Side-chain replacements in a minibinder against a sigma-70 region 4 protein

The target was an RNA polymerase sigma-70 region 4 domain-containing protein from Bacillota.

Target sequence: MSNKAVCRPKDKRKDEILRGYEYQMELTHSLENELETLIAGATKVTSVITDMPRGGDGLDSGDWIAKWEPLQLQIKAEIEESVKVRVEIMKHLDQVKTPKLRTVLQLTYVECLSQGEIAERMNYSIKQVYNLTNKALEQIKLV

Starting binder sequence: QTLFEAAQETVKKHGIPMSKEEIKKAVAKFEKTKPEWVASLKPMEEMSGSSESPIVVYIRKILAKMIILNALAQ

Computed backbone of the complex, before any changes:
């Protein structure tokens, strides 16, 4: 569970739009969990298939295979979307000319680090990270 | 961490009877037949400056699990 402290930038609209890559990361985590579930189910079927009568609940090899195919399509679409979103966000960050300010935004919106992690990495206080983020966002124009 | 190492971790975690050689073969087959999947990983690694950023780690784990599921579906 992530930090619930509200340290979001003052410009809520820019922040929401630029967090698109973070949202894609949350989706990839969810898809990883679904894959883990499928592997667990597939492994049980492989190790215990002896033509057991169908109980109807998750022991059928066809069951996990049927879920696997549409999940592959979903994963492909989400990874492709993640690439597109990443490119778009990097393009916006190129508007920030000061390396220090651009780095803070890259760590926030591309590396998806918490403010505490950024502060530690750059040897700043959390408040300074917040202030630098606001200053950096002022340089970005979203169409 | 490499895609092979991530696949190896998945095999160990679930007790899947795949040898090191079989895992390597599955990874190589995936890289050859689905290069667009692997290609999505490299730009993210380069731009992050690290193969250990959270999003790169998650995508690598996803790809590794897909490789193992494809092998199990054979």

Every structure and binding outcome described here was predicted by computation, and none was measured.

1. The first mutant, L69K, changed a leucine on binder helix 4 that sat among the target's Leu38, Ile39, Trp64 and Trp68. Predicted binding was far weaker, so the starting sequence remained the working design. The mutant could not be placed reliably on the target, leaving no new contacts to interpret. Burying a charge among those aliphatic and aromatic side chains was probably too costly.

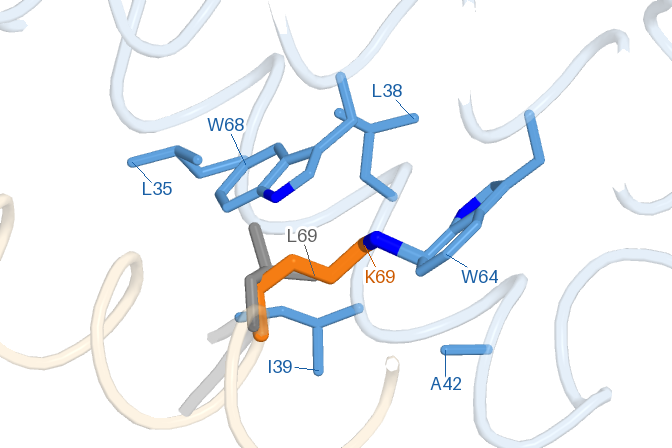
L69K is shown with the old side chain in gray, the new one in orange and target residues, including Leu38, Ile39, Trp64 and Trp68, in blue. Throughout, dashed lines are the polar contacts of just the one model drawn; the discussion ignores those that don't recur across predictions.

2. K65R replaced a helix 4 lysine that lay along target Leu35 and Ile39 and formed salt bridges with Glu32 and Glu36. The mutant ranked worse and was dropped. Arginine kept the same partners, but elsewhere the binder lost contact with target Ala40 and Arg86, and its Pro54 left target Met25. The bulkier charged group may have shifted how the binder sat.

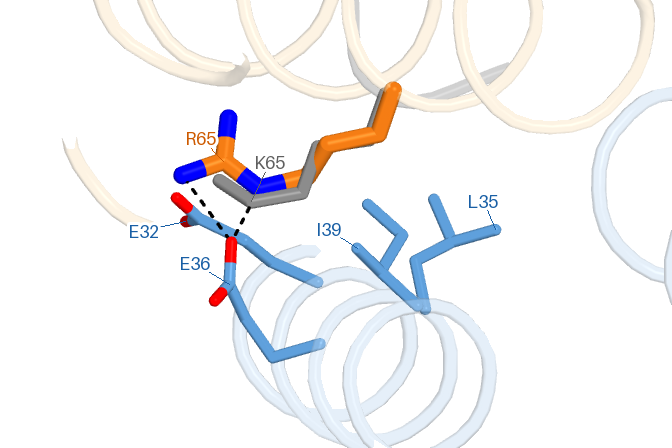
K65R is shown with target Glu32, Leu35, Glu36 and Ile39.

3. W37L and M47L on helix 3 came together with Y58R on helix 4. The tryptophan had touched target Ile75 and Lys76, the methionine Arg86, and the tyrosine Met25 and His29. The modelled interface improved, and all three replacements entered the working design. Leu37 kept only target Lys76, while Leu47 added Met90. Arg58 rested against target Thr28 and His29, hydrogen-bonded to the Met25 backbone and formed a salt bridge with Glu32. Better packing or the new polar contacts could have helped, but no single replacement could be credited.

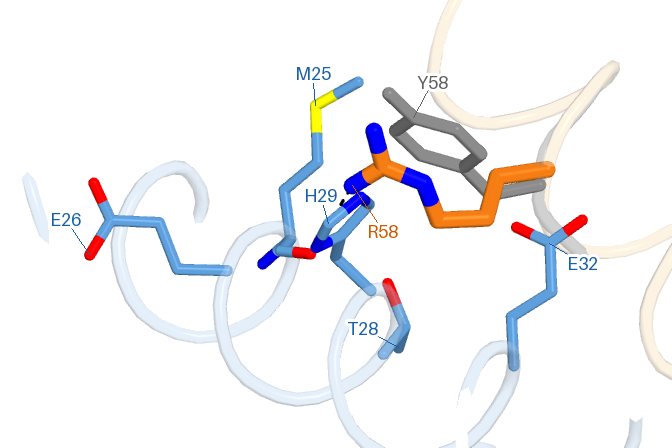
Y58R is shown with target Met25, Thr28, His29 and Glu32.

4. I55S altered a helix 4 isoleucine that touched target Tyr21 and Met25. Predicted binding was stronger, and the serine was carried forward. It kept both neighbours, while new hydrogen bonds joined the backbone of binder Met44 to target Arg86 and binder Ser53 to target Glu111. A smaller side chain plausibly let this part of the binder settle closer.

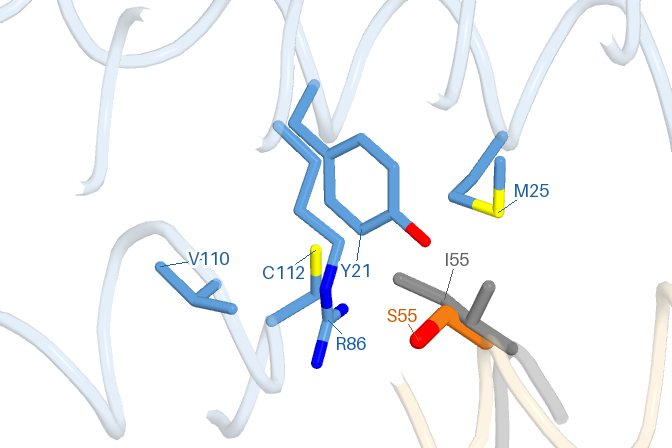
I55S is shown with target Tyr21, Met25 and Arg86.

5. The next mutant combined E36D, R58Q and L72Y. The binder's Glu36, on helix 3, had only grazed target Glu80, while on helix 4 Arg58 met target Thr28 and His29 and Leu72 met Trp64. The ranking hardly moved, and the working design stayed as it was. Asp36 had no consistent partner, Gln58 hydrogen-bonded to target Thr28 and the Met25 backbone, and Tyr72 added target Ala42 and Thr43. These positions may have been tolerant, or gains and losses may have cancelled.

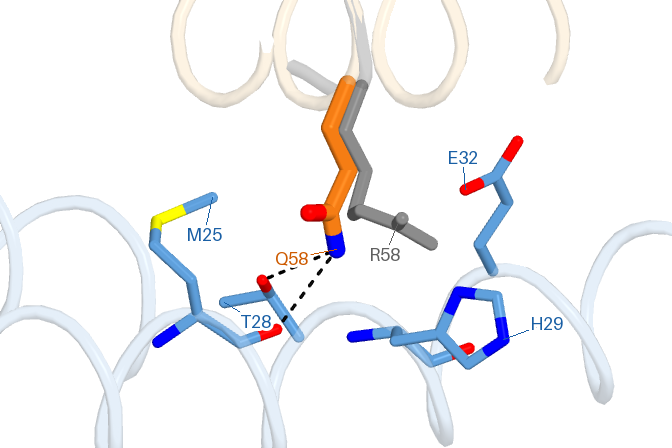
R58Q is shown with target Met25, Thr28, His29 and Glu32.

6. T10Y replaced a helix 1 threonine in faint contact with target Ile39. The modelled interface deteriorated, so threonine stayed. Tyrosine did lean on Ile39, but binder Lys13 and His14 lost their polar links to target Glu36, and His14 also left Ile39. The large ring seemed to gain its contact by displacing its neighbours.

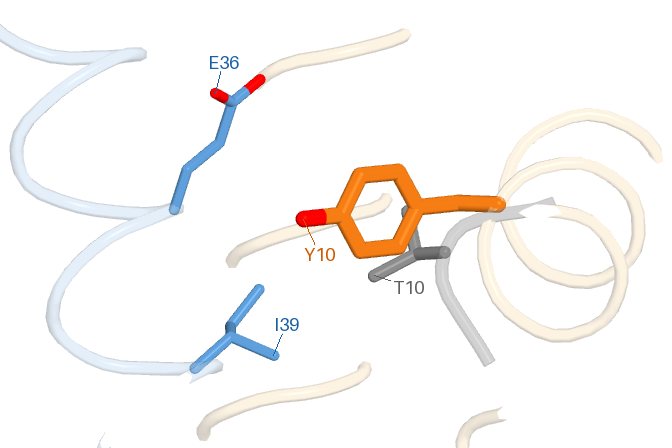
T10Y is shown with target Glu36 and Ile39.

7. P43K exchanged a helix 3 proline that just brushed target Arg86. This mutant ranked better and became the working design. Lys43 lay against target Val83 and binder Met44 reached Ser82, although the hydrogen bonds gained with I55S and the contact with target Met90 disappeared. Lysine formed no salt bridge, so the benefit more likely came from its aliphatic stem or from removing a proline from the helix.

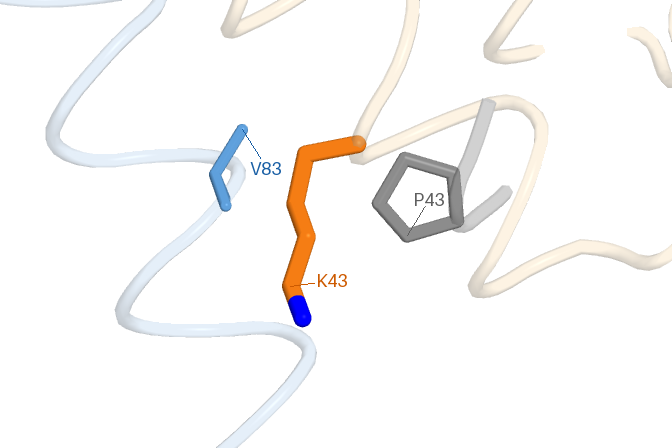
P43K is shown with target Val83.

8. L69N changed the binder leucine surrounded by target Leu38, Ile39, Trp64 and Trp68. Predicted binding was weaker, and leucine was retained. The binder adopted a different pose, with Asn69 touching target Leu35 and hydrogen-bonding to Lys76. Taken with L69K, this suggested that the hydrophobic patch accepted polar side chains poorly, whether or not they were charged.

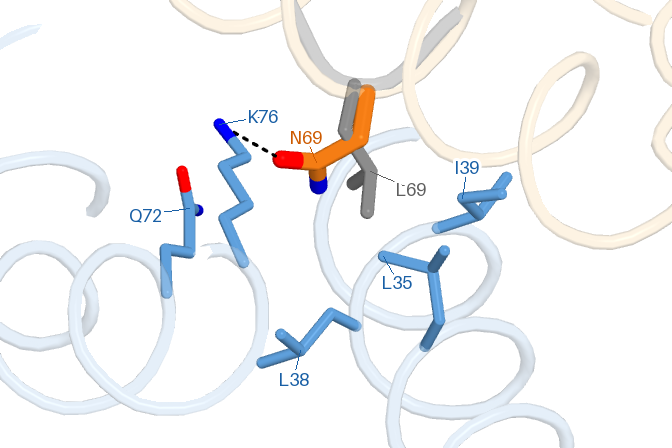
L69N is shown with the old binder overlaid on the new pose, near target Leu35, Leu38, Ile39 and Lys76.

9. K13Y, I16T and N70Y were made together. Lys13 on helix 1 had formed a salt bridge with target Glu36, Ile16 in a binder loop had touched target Thr43, and Asn70 on helix 4 had hydrogen-bonded to target Trp68. Predicted binding was about the same, and none was kept. Tyr13 only skimmed Glu36, Thr16 hydrogen-bonded to Thr43, and Tyr70 lay against target Trp68 and Gln72, hydrogen-bonding to the latter. The new contacts may have offset the lost salt bridge, or none mattered much.

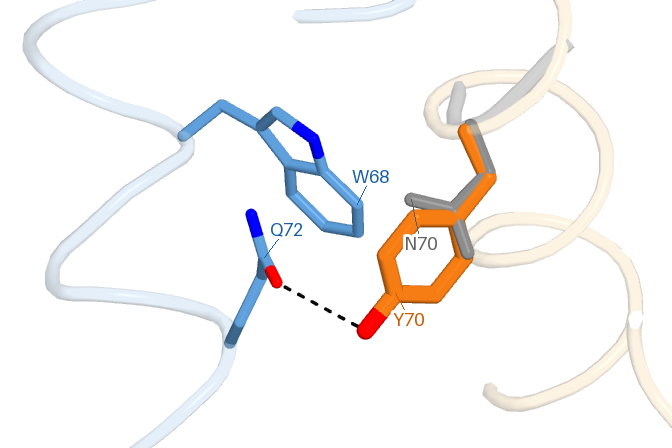
N70Y is shown with target Trp68 and Gln72.

10. I62V shortened a helix 4 isoleucine nestled among target Thr28, Glu32, Leu35 and Ile75. The mutant ranked about level with the working design, which kept isoleucine. Valine lost Thr28 but held the others, and binder Lys61 gained contact with target Glu32. A slightly smaller branched hydrophobic side chain apparently filled the site adequately.

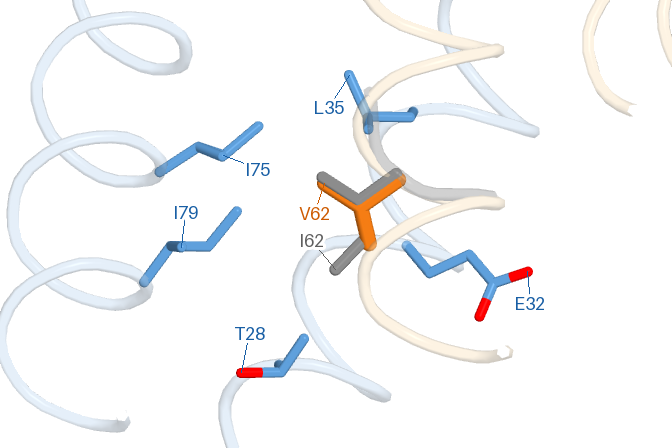
I62V is shown with target Thr28, Glu32, Leu35 and Ile75.

11. L47R replaced the helix 3 leucine that now rested on target Arg86 and Val87. The modelled interface deteriorated, and the replacement was discarded. Arg47 touched target Met90 instead, and binder Ser48 lost its hydrogen bond to Arg86. Repulsion between the new arginine and the target's Arg86 was a likely cause.

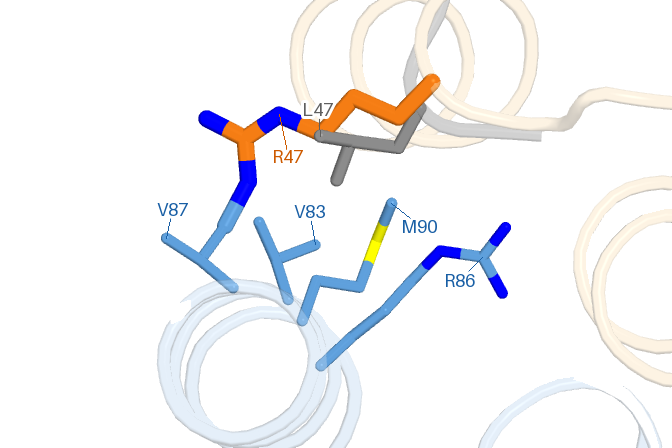
L47R is shown with target Val83, Arg86, Val87 and Met90.

12. M44D on helix 3 was combined with I62F and M66H on helix 4. Met44 had contacted target Tyr21, Ser82, Val83 and Arg86; Ile62 had met Thr28, Glu32, Leu35 and Ile75; and Met66 had touched Leu35, Trp68, Gln72 and Ile75. The mutant ranked far worse and was set aside. Asp44 formed a salt bridge with target Arg86 but lost its other partners, Phe62 traded target Thr28 for Leu31 and Ile79, and His66 lost Leu35. Reduced hydrophobic packing and crowding by the phenyl ring were both plausible, but their effects could not be separated.

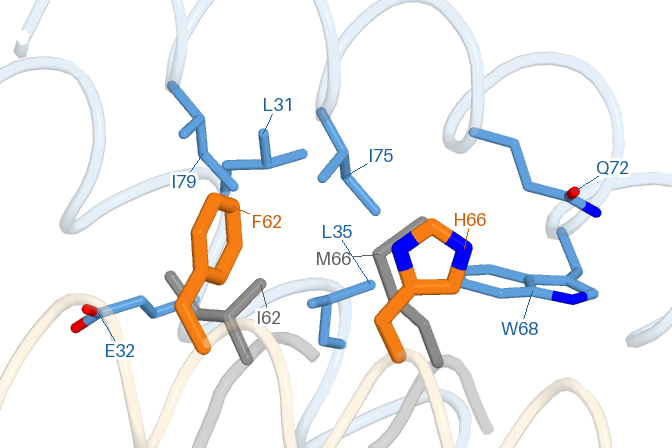
I62F and M66H are shown with target Leu31, Leu35, Trp68, Gln72, Ile75 and Ile79.

13. N70S changed the binder asparagine that hydrogen-bonded to target Trp68. The modelled interface was neither better nor worse, and asparagine remained. Serine made only glancing contact with Trp68, while binder Ser55 and Arg58 gained packing against target Met25. The hydrogen bond therefore appeared dispensable.

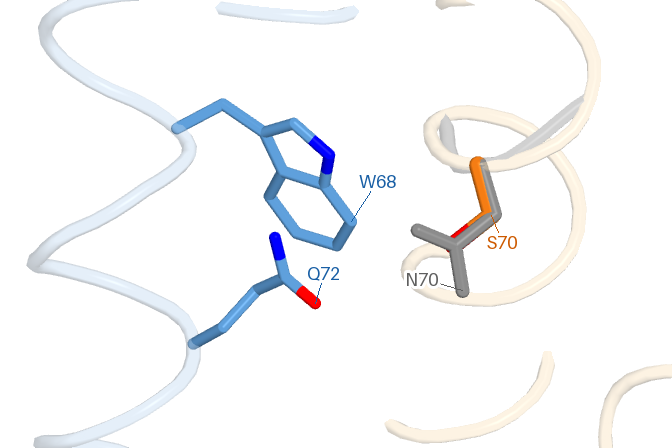
N70S is shown with target Trp68 and Gln72.

14. S55V, I59G and M66L all fell on helix 4. In the working design, Ser55 hydrogen-bonded to target Tyr21, Ile59 touched Ile79, and Met66 lay among Leu35, Trp68, Gln72 and Ile75. Predicted binding was much weaker, so none was carried forward. Val55 touched target Tyr21 and Met25 without the hydrogen bond, Gly59 made no lasting contact, and Leu66 missed Leu35. Binder Met44 also lost target Tyr21 and Ser82. Glycine could have left a cavity and loosened the helix, though either of the other replacements might have contributed.

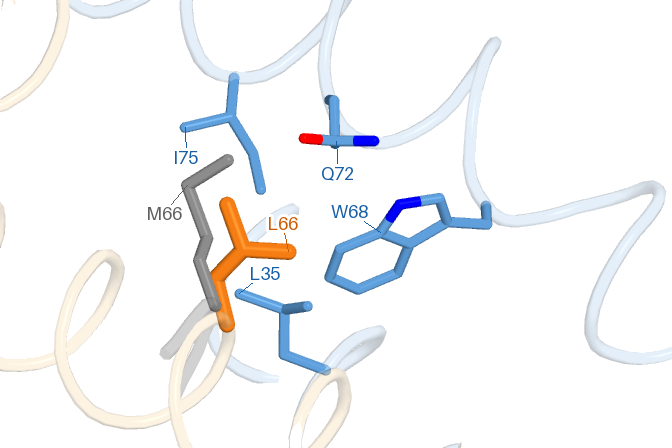
M66L is shown with target Leu35, Trp68, Gln72 and Ile75.

15. R58I replaced the binder arginine that touched target Thr28 and His29, paired with Glu32 and hydrogen-bonded to the Met25 backbone. The ranking was essentially unchanged, and arginine stayed. Isoleucine still contacted Thr28, His29 and Glu32 without either polar link. Covering this surface thus seemed to matter more than carrying a charge.

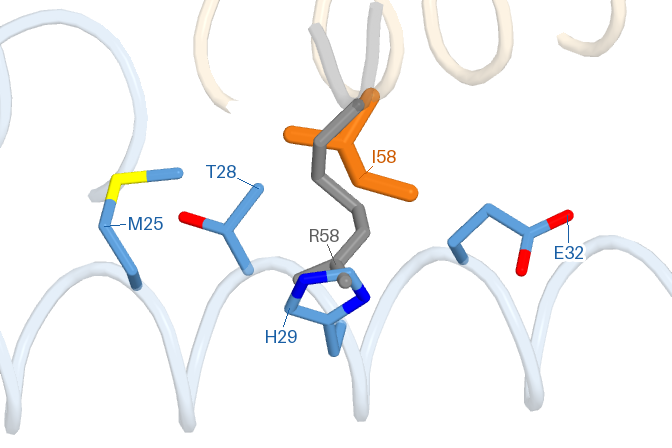
R58I is shown with target Met25, Thr28, His29 and Glu32.

16. N70D put an acid in place of the binder asparagine bonded to target Trp68. Predicted binding held steady, and the working design was left alone. Aspartate preserved the hydrogen bond, presumably because its similarly shaped side chain could also accept one from the indole NH.

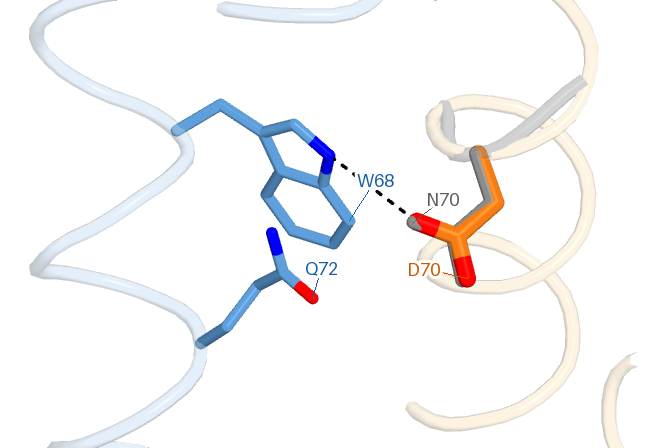
N70D is shown with target Trp68 and Gln72.

17. H14V replaced a helix 1 histidine that hydrogen-bonded to target Glu36 and touched Ile39 and Ala40. The mutant ranked about the same and was not adopted. Valine kept only Ile39, and binder Lys13 lost its salt bridge with target Glu36. Those polar links apparently contributed little, so their loss alone probably did not explain the T10Y result.

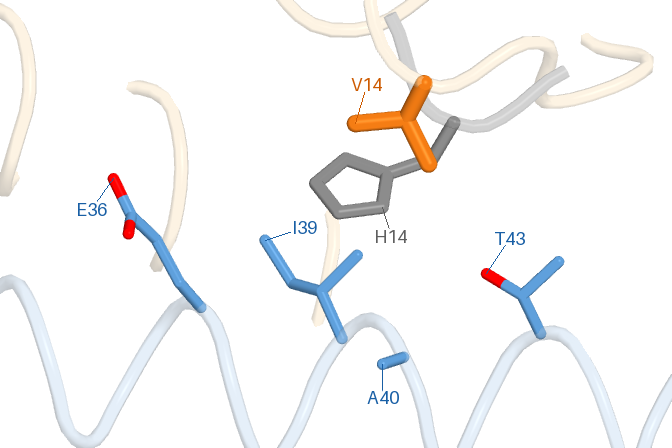
H14V is shown with target Glu36, Ile39, Ala40 and Thr43.

18. H14Y put a larger ring at the same binder position, where histidine met target Glu36, Ile39 and Ala40. There was no appreciable change in predicted binding, and histidine was kept. Like valine, tyrosine retained only Ile39, and the salt bridge from binder Lys13 was lost. The position seemed to accept quite different shapes that reached Ile39.

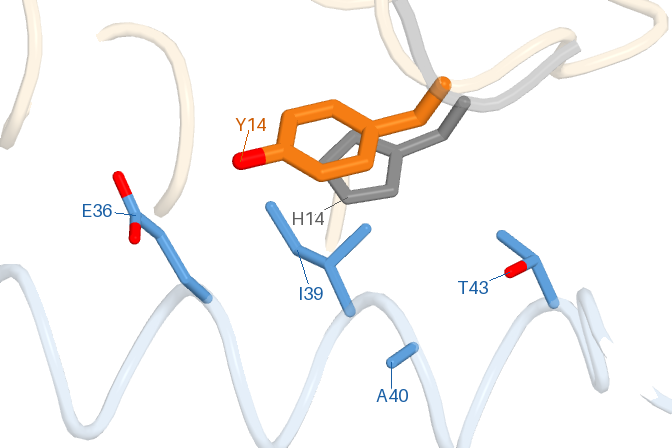
H14Y is shown with target Glu36, Ile39, Ala40 and Thr43.

The best design overall was mutant 7, carrying W37L, P43K, M47L, I55S and Y58R. It ranked far better than the start, and its interface was predicted with confidence.

Final binder sequence: QTLFEAAQETVKKHGIPMSKEEIKKAVAKFEKTKPELVASLKKMEELSGSSESPSVVRIRKILAKMIILNALAQ

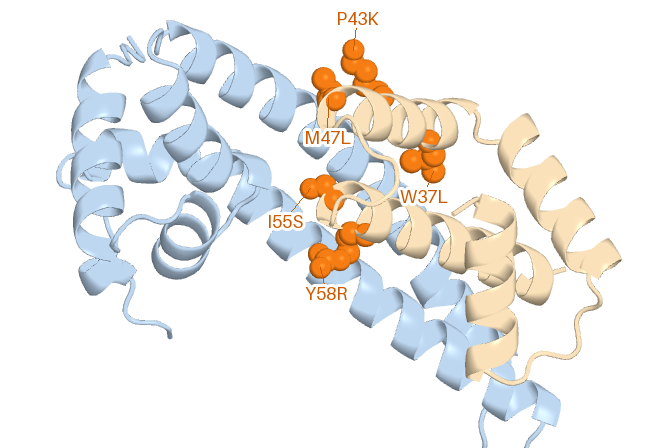
The final complex is shown with the target in pale blue, the binder in pale orange and the side chains that differ from the start as orange spheres.

The predictions favored a hydrophobic face on binder helix 4, made of Ile59, Ile62, Met66 and Leu69, against target Leu35, Leu38, Ile39, Trp64, Trp68, Ile75 and Ile79. The evidence was clearest for leucine at 69, while 62 also accepted valine. Beside that face, lysine was preferred to arginine at 65 for bridging target Glu32 and Glu36, and a small serine to isoleucine at 55. On helix 3, the favored arrangement had lysine rather than proline at 43, with hydrophobic Met44 and Leu47 covering target Val83, Arg86 and Val87. Binder positions 14, 58 and 70 tolerated varied chemistry.

The replacements to avoid, by these predictions, were polar or charged residues at binder position 69, arginine at 47 or 65, and a bulky tyrosine at 10. The combinations M44D/I62F/M66H and S55V/I59G/M66L, both of which disturbed the hydrophobic contacts, were strongly disfavored, although none of their members was tested alone.